# Editing a nanobody against Cmr5

The target is the CRISPR type III-B/RAMP module-associated protein Cmr5, or possibly one domain of it: MRTDKICKTQVNDKNGLVKNKKLTLTKIHRVLMTLKFSTAHALDAKNNTICHLLTYERSLASDGQVNLSALFAVYQHLLWLLGHVREIDDKQVLPSQRLFLADAMAFIFNIYEQQSQI

The binder is a nanobody (VHH) with this starting sequence: EVQLVESGGGLVQPGGSLRLSCAASGFTVSTNGLSWVRQAPGKGLEWIGRIWDNGNVFYNPSLKSLVTISRDNSKNTLYLQMNSLRAEDTATYYCAKLDYNDDPYSDPGEFKYYWGQGTTVTVSS

Backbone model:
Amino acid sequence: MRTDKICKTQVNDKNGLVKNKKLTLTKIHRVLMTLKFSTAHALDAKNNTICHLLTYERSLASDGQVNLSALFAVYQHLLWLLGHVREIDDKQVLPSQRLFLADAMAFIFNIYEQQSQI
Amino acid sequence: EVQLVESGGGLVQPGGSLRLSCAASGFTVSTNGLSWVRQAPGKGLEWIGRIWDNGNVFYNPSLKSLVTISRDNSKNTLYLQMNSLRAEDTATYYCAKLDYNDDPYSDPGEFKYYWGQGTTVTVSS
Repeated sequence: MRTDKICKTQVNDKNGLVKNKKLTLTKIHRVLMTLKFSTAHALDAKNNTICHLLTYERSLASDGQVNLSALFAVYQHLLWLLGHVREIDDKQVLPSQRLFLADAMAFIFNIYEQQSQI
Repeated sequence: EVQLVESGGGLVQPGGSLRLSCAASGFTVSTNGLSWVRQAPGKGLEWIGRIWDNGNVFYNPSLKSLVTISRDNSKNTLYLQMNSLRAEDTATYYCAKLDYNDDPYSDPGEFKYYWGQGTTVTVSS
């Protein structure tokens, strides 16, 4: 392990005050905007992820149709990004950011499964 | 204080099975999301799956048929069951907790994360 090899007491700066520590669509969007990648393909996948996430979010404001294909596309791009970052060991993507991509992918798929029950 | 301690690793023959444990302290596994990750020698981190506080589990699609994540709330412990192990499953396995900051003025790329020292699984004949 090249990062964070020591099990240590992690800082809980907001002990007893930690609130809303769950992932949300808004946090996914904001964090994705900040991520840097070493390849043009990864940057393109990031931009596609953001575009599809916005498309899905707009469909939630609509009365009739949730855009599940846009949501699934978000999942697919996150899955691809996570695999790509691992394959090339992209040093610009920190271990915590790799975990974020995985959490975001899982969060999106969980919403997709809940909304796609047929 | 949040601590995660992985155990149960060791040497297994190909085709074998192994159950890993992650003992948690400083928080309750039934009210927090937790993940399993692994790192093979010379490779980057690979995410295995996540269990949500409601008990739902989502797996890495490439590993879904080989692994099962569960927990025992009375022991505050997370488990990873692995079956049909192959040499490519040789890795150090970690459980991880990632807390997301709710402050809109904080750097959104800075998370609080916790993981243990890991437990090593070697699959070798």

Residues are numbered sequentially along each chain, not by an antibody scheme. All structures and outcomes here come from computation, and none is measured in an experiment.

The site is mostly helical. In the starting model, the binder's CDR2 loop and nearby framework meet target residues from Ala102 to Asn110, with a salt bridge between binder Arg50 and target Asp103. The long CDR3 loop covers target Ser96, Leu99 and Phe100, reaches helical Lys27, Arg30 and Val31, and runs beside the target loop from Lys21 to Leu23.

Each step makes one edit to the parent sequence, meaning the best design so far, and is judged against it.

## Step 1: Asp102→Glu

What happens when this acidic CDR3 side chain grows by one carbon?

Result: Predicted affinity falls, and Asp102 stays. The aspartate only grazes target Lys19 and Asn20, and the glutamate variant cannot be placed reliably on the target. Such light contacts do not explain the loss.

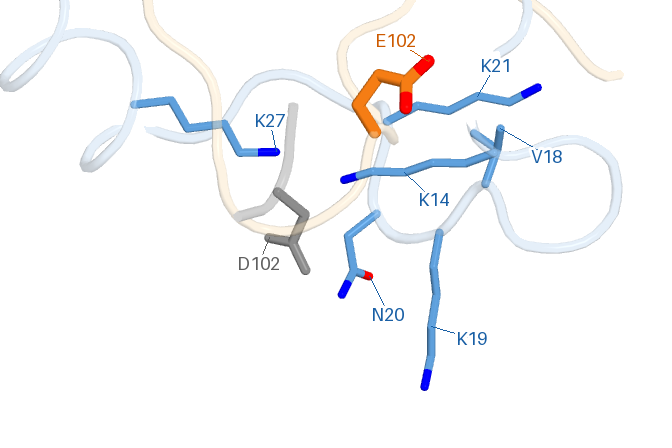
Asp102→Glu laid onto the parent's pose, with the old side chain gray, the new one orange, and target residues including Lys19, Asn20 and Lys21 blue. Dashes in these pictures mark polar contacts in a single prediction; the discussion ignores those that don't recur across predictions.

## Step 2: Leu98→Tyr

How does a phenol ring compare with leucine near the start of CDR3?

Result: The edit is computed to be strongly unfavorable and is dropped. Binder Leu98 rests against the hydrophobic target residues Leu99 and Phe100, whereas the tyrosine variant has no dependable binding pose. A larger, rigid side chain with a polar tip probably fits this patch poorly.

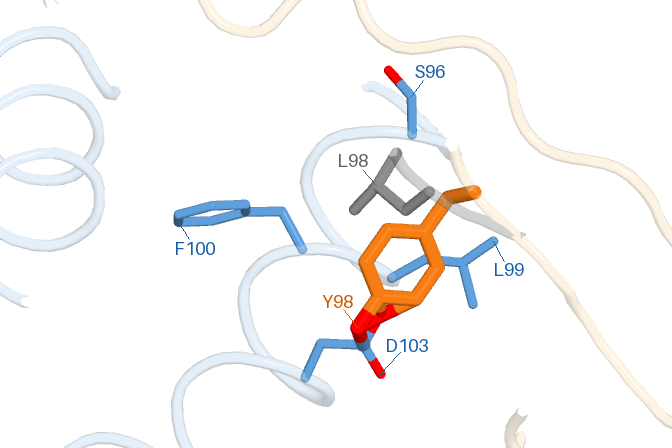
Leu98→Tyr beside target Ser96, Leu99, Phe100 and Asp103.

## Step 3: Phe58→Glu

What if an aromatic residue in CDR2 becomes an acid?

Result: This is a large predicted loss, so Phe58 remains. Its ring lies against target Tyr75, Met105, Ala106 and Phe109, a largely nonpolar surface. No trustworthy complex emerges with glutamate, which would presumably give up that packing and bring a charge where it is poorly solvated.

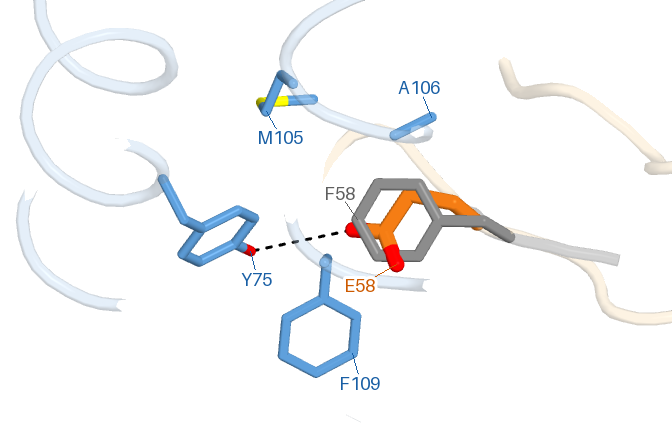
Phe58→Glu with target Tyr75, Met105, Ala106 and Phe109.

## Step 4: Pro108→Ser

Does it matter if this CDR3 proline becomes a small polar residue?

Result: The edit is predicted to weaken binding and is not kept. Binder Pro108 sits against target Arg30, while the serine variant's pose is uncertain. Proline offers a nonpolar ring and restricts the backbone, and either property may help here.

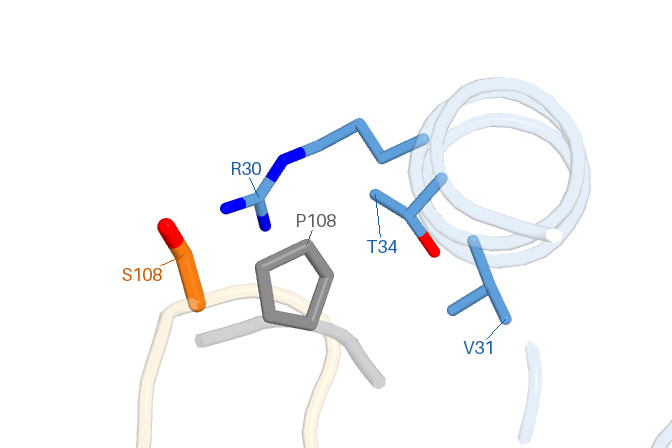
Pro108→Ser laid onto the parent's pose, near target Arg30, Val31 and Thr34.

## Step 5: Tyr114→Lys

What does a positive charge do at the end of CDR3?

Result: It is computed to be unfavorable, and the parent sequence stands. Binder Tyr114 has no consistent contact with the target in this parent, and the lysine variant gives no reliable pose, so the contacts leave the loss unexplained.

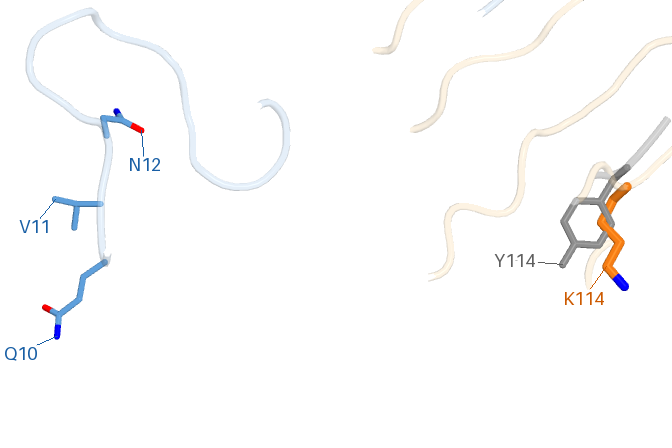
Tyr114→Lys near target Gln10, Val11 and Asn12.

## Step 6: Tyr114→Met

How does uncharged methionine fare at the same position?

Result: Predicted affinity falls sharply, so Tyr114 is retained. Again there is no steady contact to lose and no dependable new pose to inspect. Since both a charged and a nonpolar replacement do worse, the tyrosine may support the shape of the binder's own loop.

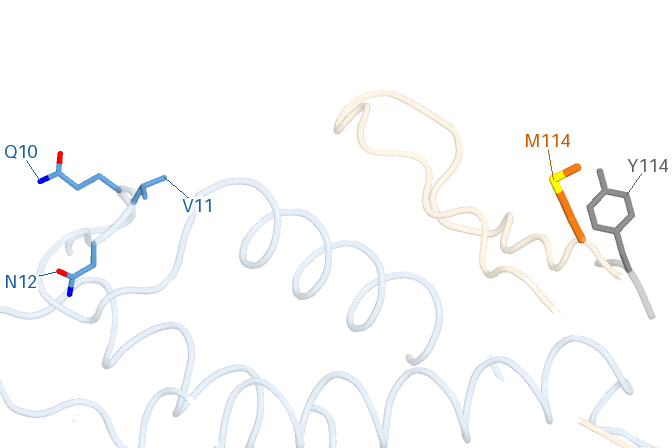
Tyr114→Met near target Gln10, Val11 and Asn12.

## Step 7: Pro104→Glu

What follows when another CDR3 proline is exchanged for an acid?

Result: Predicted affinity is about the same, and Pro104 stays. The proline's backbone forms a hydrogen bond with target Arg30, whereas glutamate makes no lasting target contact, despite a charge that could pair with arginine. That hydrogen bond seems to contribute little.

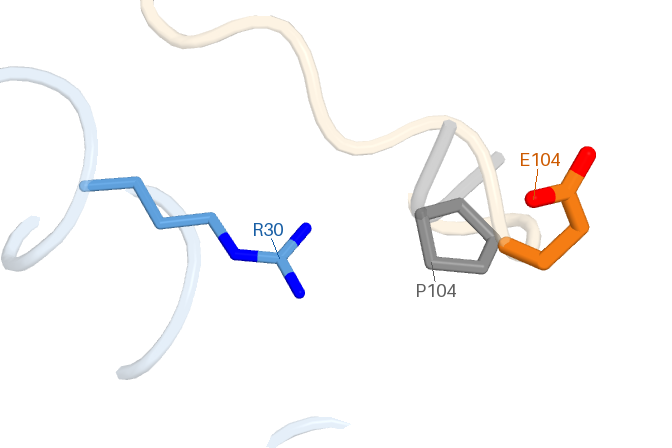
Pro104→Glu and target Arg30.

## Step 8: Leu98→His

How does an imidazole ring compare with leucine at binder position 98?

Result: The edit brings a predicted loss and is set aside. Leucine's contacts with target Leu99 and Phe100 give way to an uncertain pose. Histidine, like tyrosine, is flat and partly polar, which suggests that this spot prefers an aliphatic side chain.

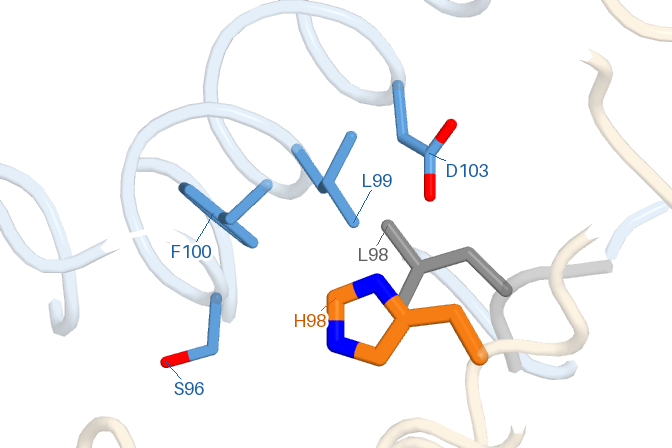
Leu98→His beside target Ser96, Leu99, Phe100 and Asp103.

## Step 9: Pro104→Tyr

What if binder position 104 carries a large aromatic group?

Result: The edit is computed to be roughly neutral and is not carried forward. Tyrosine only brushes target Arg30, in place of proline's backbone hydrogen bond, and framework Leu45 gains a contact with target Pro95. With two very different replacements making little difference, this position appears tolerant.

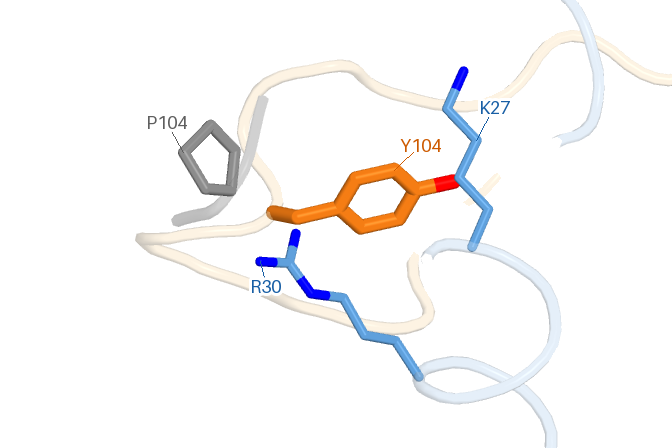
Pro104→Tyr with target Lys27 and Arg30.

## Step 10: Trp52→Phe

What is the effect of a smaller aromatic ring in CDR2?

Result: Predicted affinity rises, and this variant becomes the parent sequence. Phenylalanine touches the same target residues as tryptophan: Ala106, Phe107 and Asn110. Elsewhere, binder Ser35 and Asn56 gain hydrogen bonds to target Asp103 and Asn110, respectively, and binder Phe111 reaches target Ser96. The smaller ring may let its neighbors settle closer to the helix.

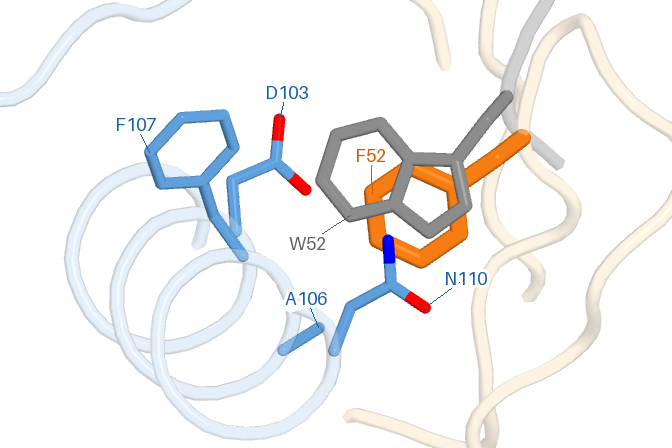
Trp52→Phe with target Asp103, Ala106, Phe107 and Asn110.

## Step 11: Asp53→Met

What happens when the neighboring CDR2 acid turns nonpolar?

Result: The edit is predicted to weaken binding greatly and is discarded. Binder Asp53 forms a salt bridge with target Lys22, and the methionine variant cannot be positioned with confidence. The edit both removes a charge and adds a hydrophobic chain, and this step alone cannot separate those effects.

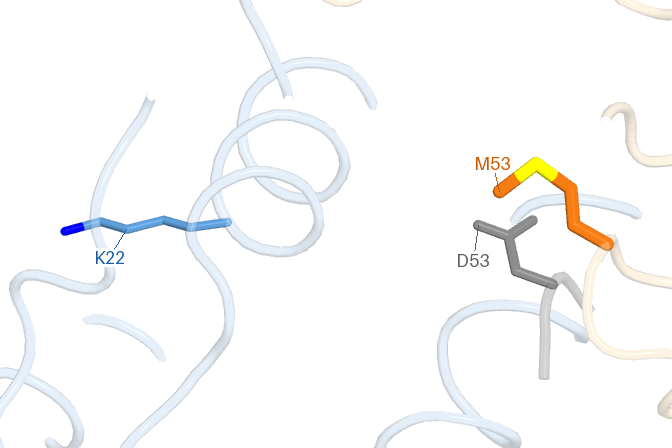
Asp53→Met and target Lys22.

## Step 12: Leu98→Met

How does an unbranched nonpolar chain do at binder position 98?

Result: Predicted affinity is essentially unchanged, so Leu98 stays. Methionine keeps the packing against target Leu99 and Phe100, although a hydrogen bond that the current parent makes from binder Tyr114 to target Thr9 disappears. This fits a preference for nonpolar, non-aromatic side chains at position 98.

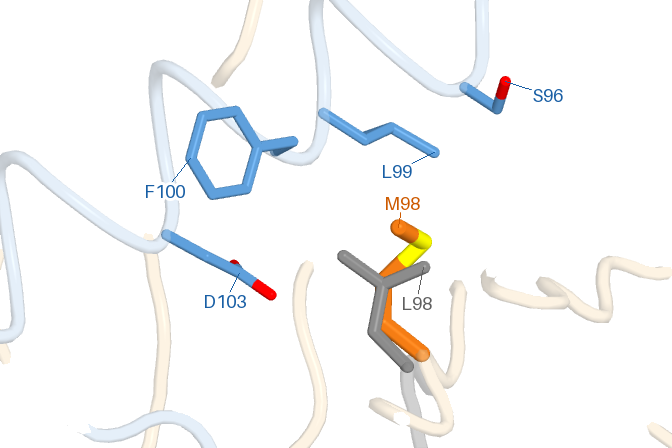
Leu98→Met beside target Ser96, Leu99, Phe100 and Asp103.

## Step 13: Asp53→Gln

What if binder position 53 holds a neutral amide?

Result: This is a predicted gain, and Gln53 joins Phe52 in the parent sequence. The salt bridge to target Lys22 is gone, and glutamine finds no steady target partner. The binder also shifts, losing the contacts of its Phe58 with target Met105 and its Tyr114 with target Cys7, along with the backbone hydrogen bond from its Tyr100 to target Lys21.

These losses do not explain the gain. They do suggest that the salt bridge is dispensable, and that methionine's problem may be its lack of polarity.

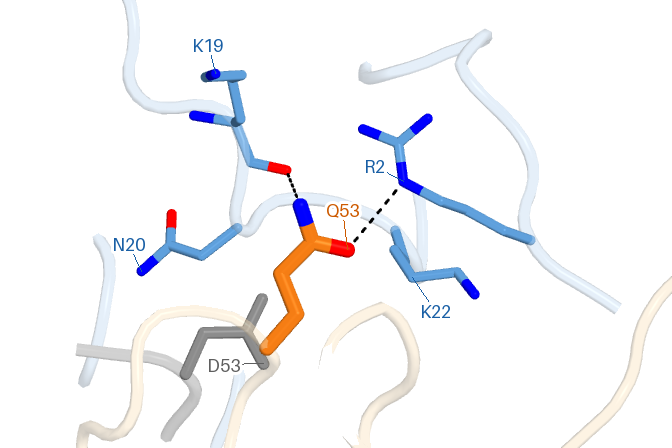
Asp53→Gln with target Arg2, Lys19, Asn20 and Lys22.

## Step 14: Pro108→Tyr

How does a bulky aromatic residue compare with proline at CDR3 position 108?

Result: It is computed to be unfavorable, and Pro108 remains. Proline lies against target Arg30, but tyrosine only skims it. The pose moves, and binder Phe58 regains target Met105 without offsetting the loss. As serine also does worse, proline's compact, constrained shape is probably what matters.

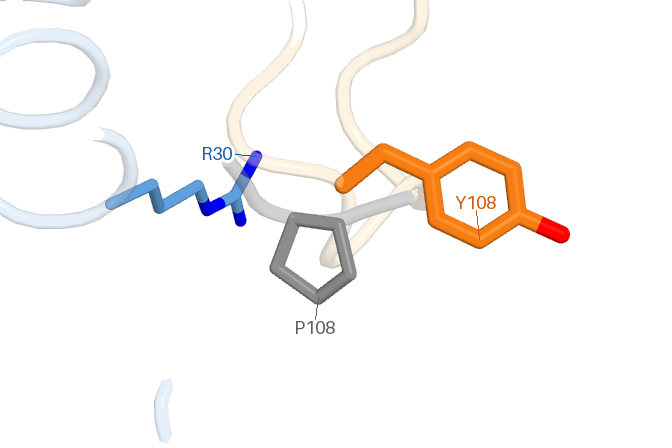
Pro108→Tyr and target Arg30.

## Step 15: Phe111→Asp

What comes of replacing this CDR3 ring with a short acid?

Result: Predicted affinity falls steeply, and the edit is dropped. Binder Phe111 nestles among target Val31, Ser96, Gln97 and Phe100, while aspartate instead forms a salt bridge with target Lys27.

The pose changes too. Framework Leu45 and Trp47 leave target Leu99 and pick up Pro95 and Met105, respectively. Trp47 also loses its hydrogen bond to target Asp103, and binder Pro61 meets target Leu79. The new charge pair apparently cannot replace the ring's broad packing.

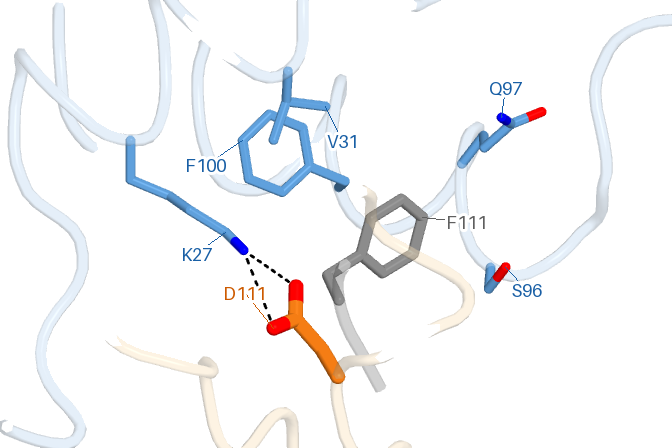
Phe111→Asp among target Lys27, Val31, Ser96, Gln97 and Phe100.

## Step 16: Asn56→Phe

What if a small CDR2 amide becomes an aromatic ring?

Result: The predicted loss is large, so Asn56 is kept. Its hydrogen bond to target Asn110 is replaced by simple packing against that residue, and the binder shifts. A phenyl ring cannot pair with the target's amide as asparagine does, and its bulk may also displace the loop.

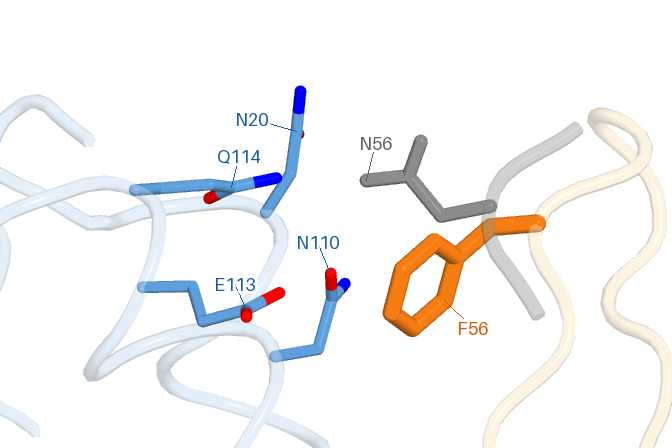
Asn56→Phe with target Asn20, Asn110, Glu113 and Gln114.

## Step 17: Tyr100→Phe

What does removing the hydroxyl from this CDR3 tyrosine do?

Result: The edit is predicted to strengthen binding and enters the parent sequence. Just before the edit, binder Tyr100 touches only target Lys27. Phenylalanine contacts target Lys21, Lys22, Leu23, Lys27 and the target's own Phe100, and it restores the backbone-to-backbone hydrogen bond with Lys21. Binder Phe58 also returns to target Met105. Without a hydroxyl to satisfy, the ring may sit more easily among nonpolar side chains and the carbon stems of the lysines.

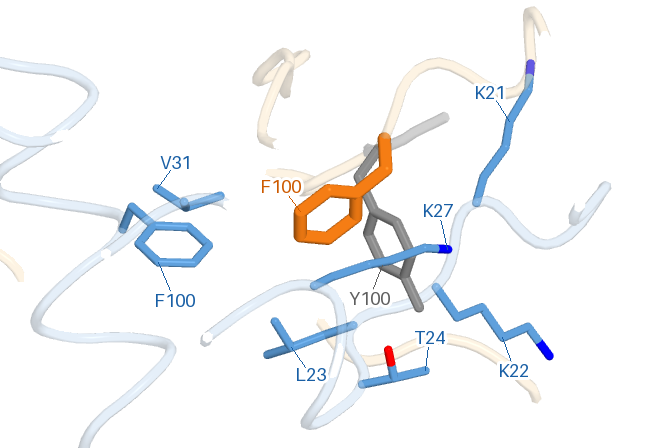
Binder Tyr100→Phe with target residues including Lys21, Lys22, Leu23, Lys27 and Phe100.

## Step 18: Phe100→Ile

How does a branched aliphatic side chain perform at the same binder position?

Result: Predicted affinity falls, and phenylalanine stays. Isoleucine keeps the contacts with target Lys27 and Phe100 but loses those with the loop from Lys21 to Leu23, including the backbone hydrogen bond. Hydrophobicity alone seems insufficient, and the ring's reach is probably what links the target's loop and helices.

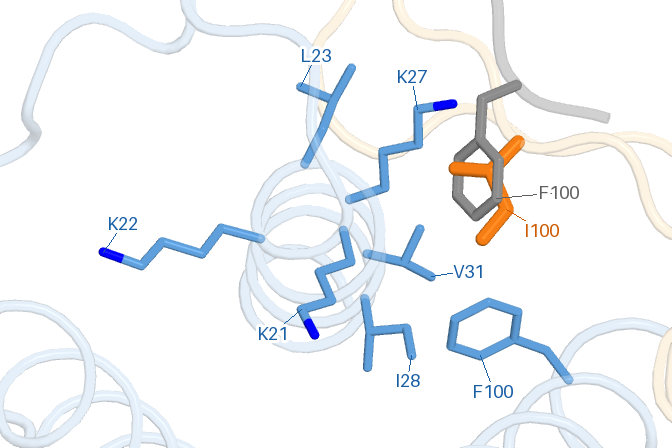
Binder Phe100→Ile with target residues including Lys21, Leu23, Lys27, Ile28 and Phe100.

## The resulting design

The best design overall comes from step 17 and carries Trp52→Phe, Asp53→Gln and Tyr100→Phe. It shows a large predicted gain over the start, and its interface is modelled with confidence.

Its sequence is: EVQLVESGGGLVQPGGSLRLSCAASGFTVSTNGLSWVRQAPGKGLEWIGRIFQNGNVFYNPSLKSLVTISRDNSKNTLYLQMNSLRAEDTATYYCAKLDFNDDPYSDPGEFKYYWGQGTTVTVSS

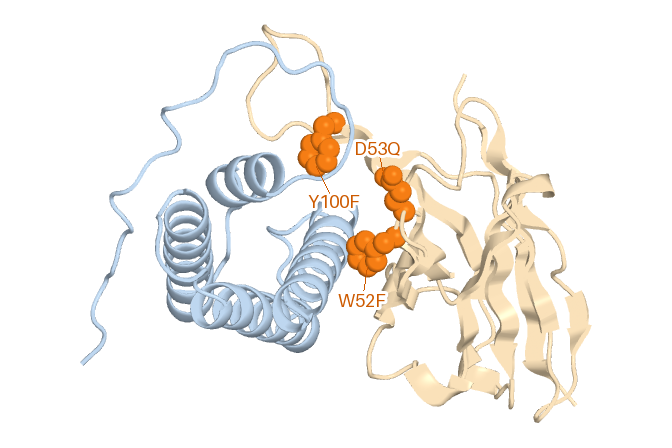
The whole final complex, with the target pale blue, the binder pale orange, and the side chains that differ from the start as orange spheres.

## What Cmr5 wants from a binder

The predictions favor well-fitted nonpolar packing along the target's helical surface. In CDR2, that means binder Phe58 against target Tyr75, Met105, Ala106 and Phe109, and phenylalanine in preference to tryptophan at position 52. In CDR3, it means binder Phe111 and either leucine or methionine at position 98, both touching target Phe100. At binder position 100, phenylalanine is favored over tyrosine or isoleucine and reaches the target's lysine-rich loop.

Polar contacts accompany this packing. Binder Asn56 is favored as a partner for target Asn110. In the final model, binder Ser35, Trp47, Arg50 and Tyr113 make polar contacts with target Asp103, while framework Val37, Leu45, Trp47 and Trp115 surround target Leu99, although no edit tests either group.

Elsewhere in the binder, the predictions favor neutral, polar glutamine at position 53 and keeping Asp102, Pro108 and Tyr114, while position 104 accepts varied side chains. They argue against acids at 58 or 111, polar rings at 98, phenylalanine at 56 and methionine at 53. A salt bridge alone is a poor guide here: predicted affinity rises when position 53 gives one up for glutamine, and falls steeply when position 111 gains one at the cost of its ring.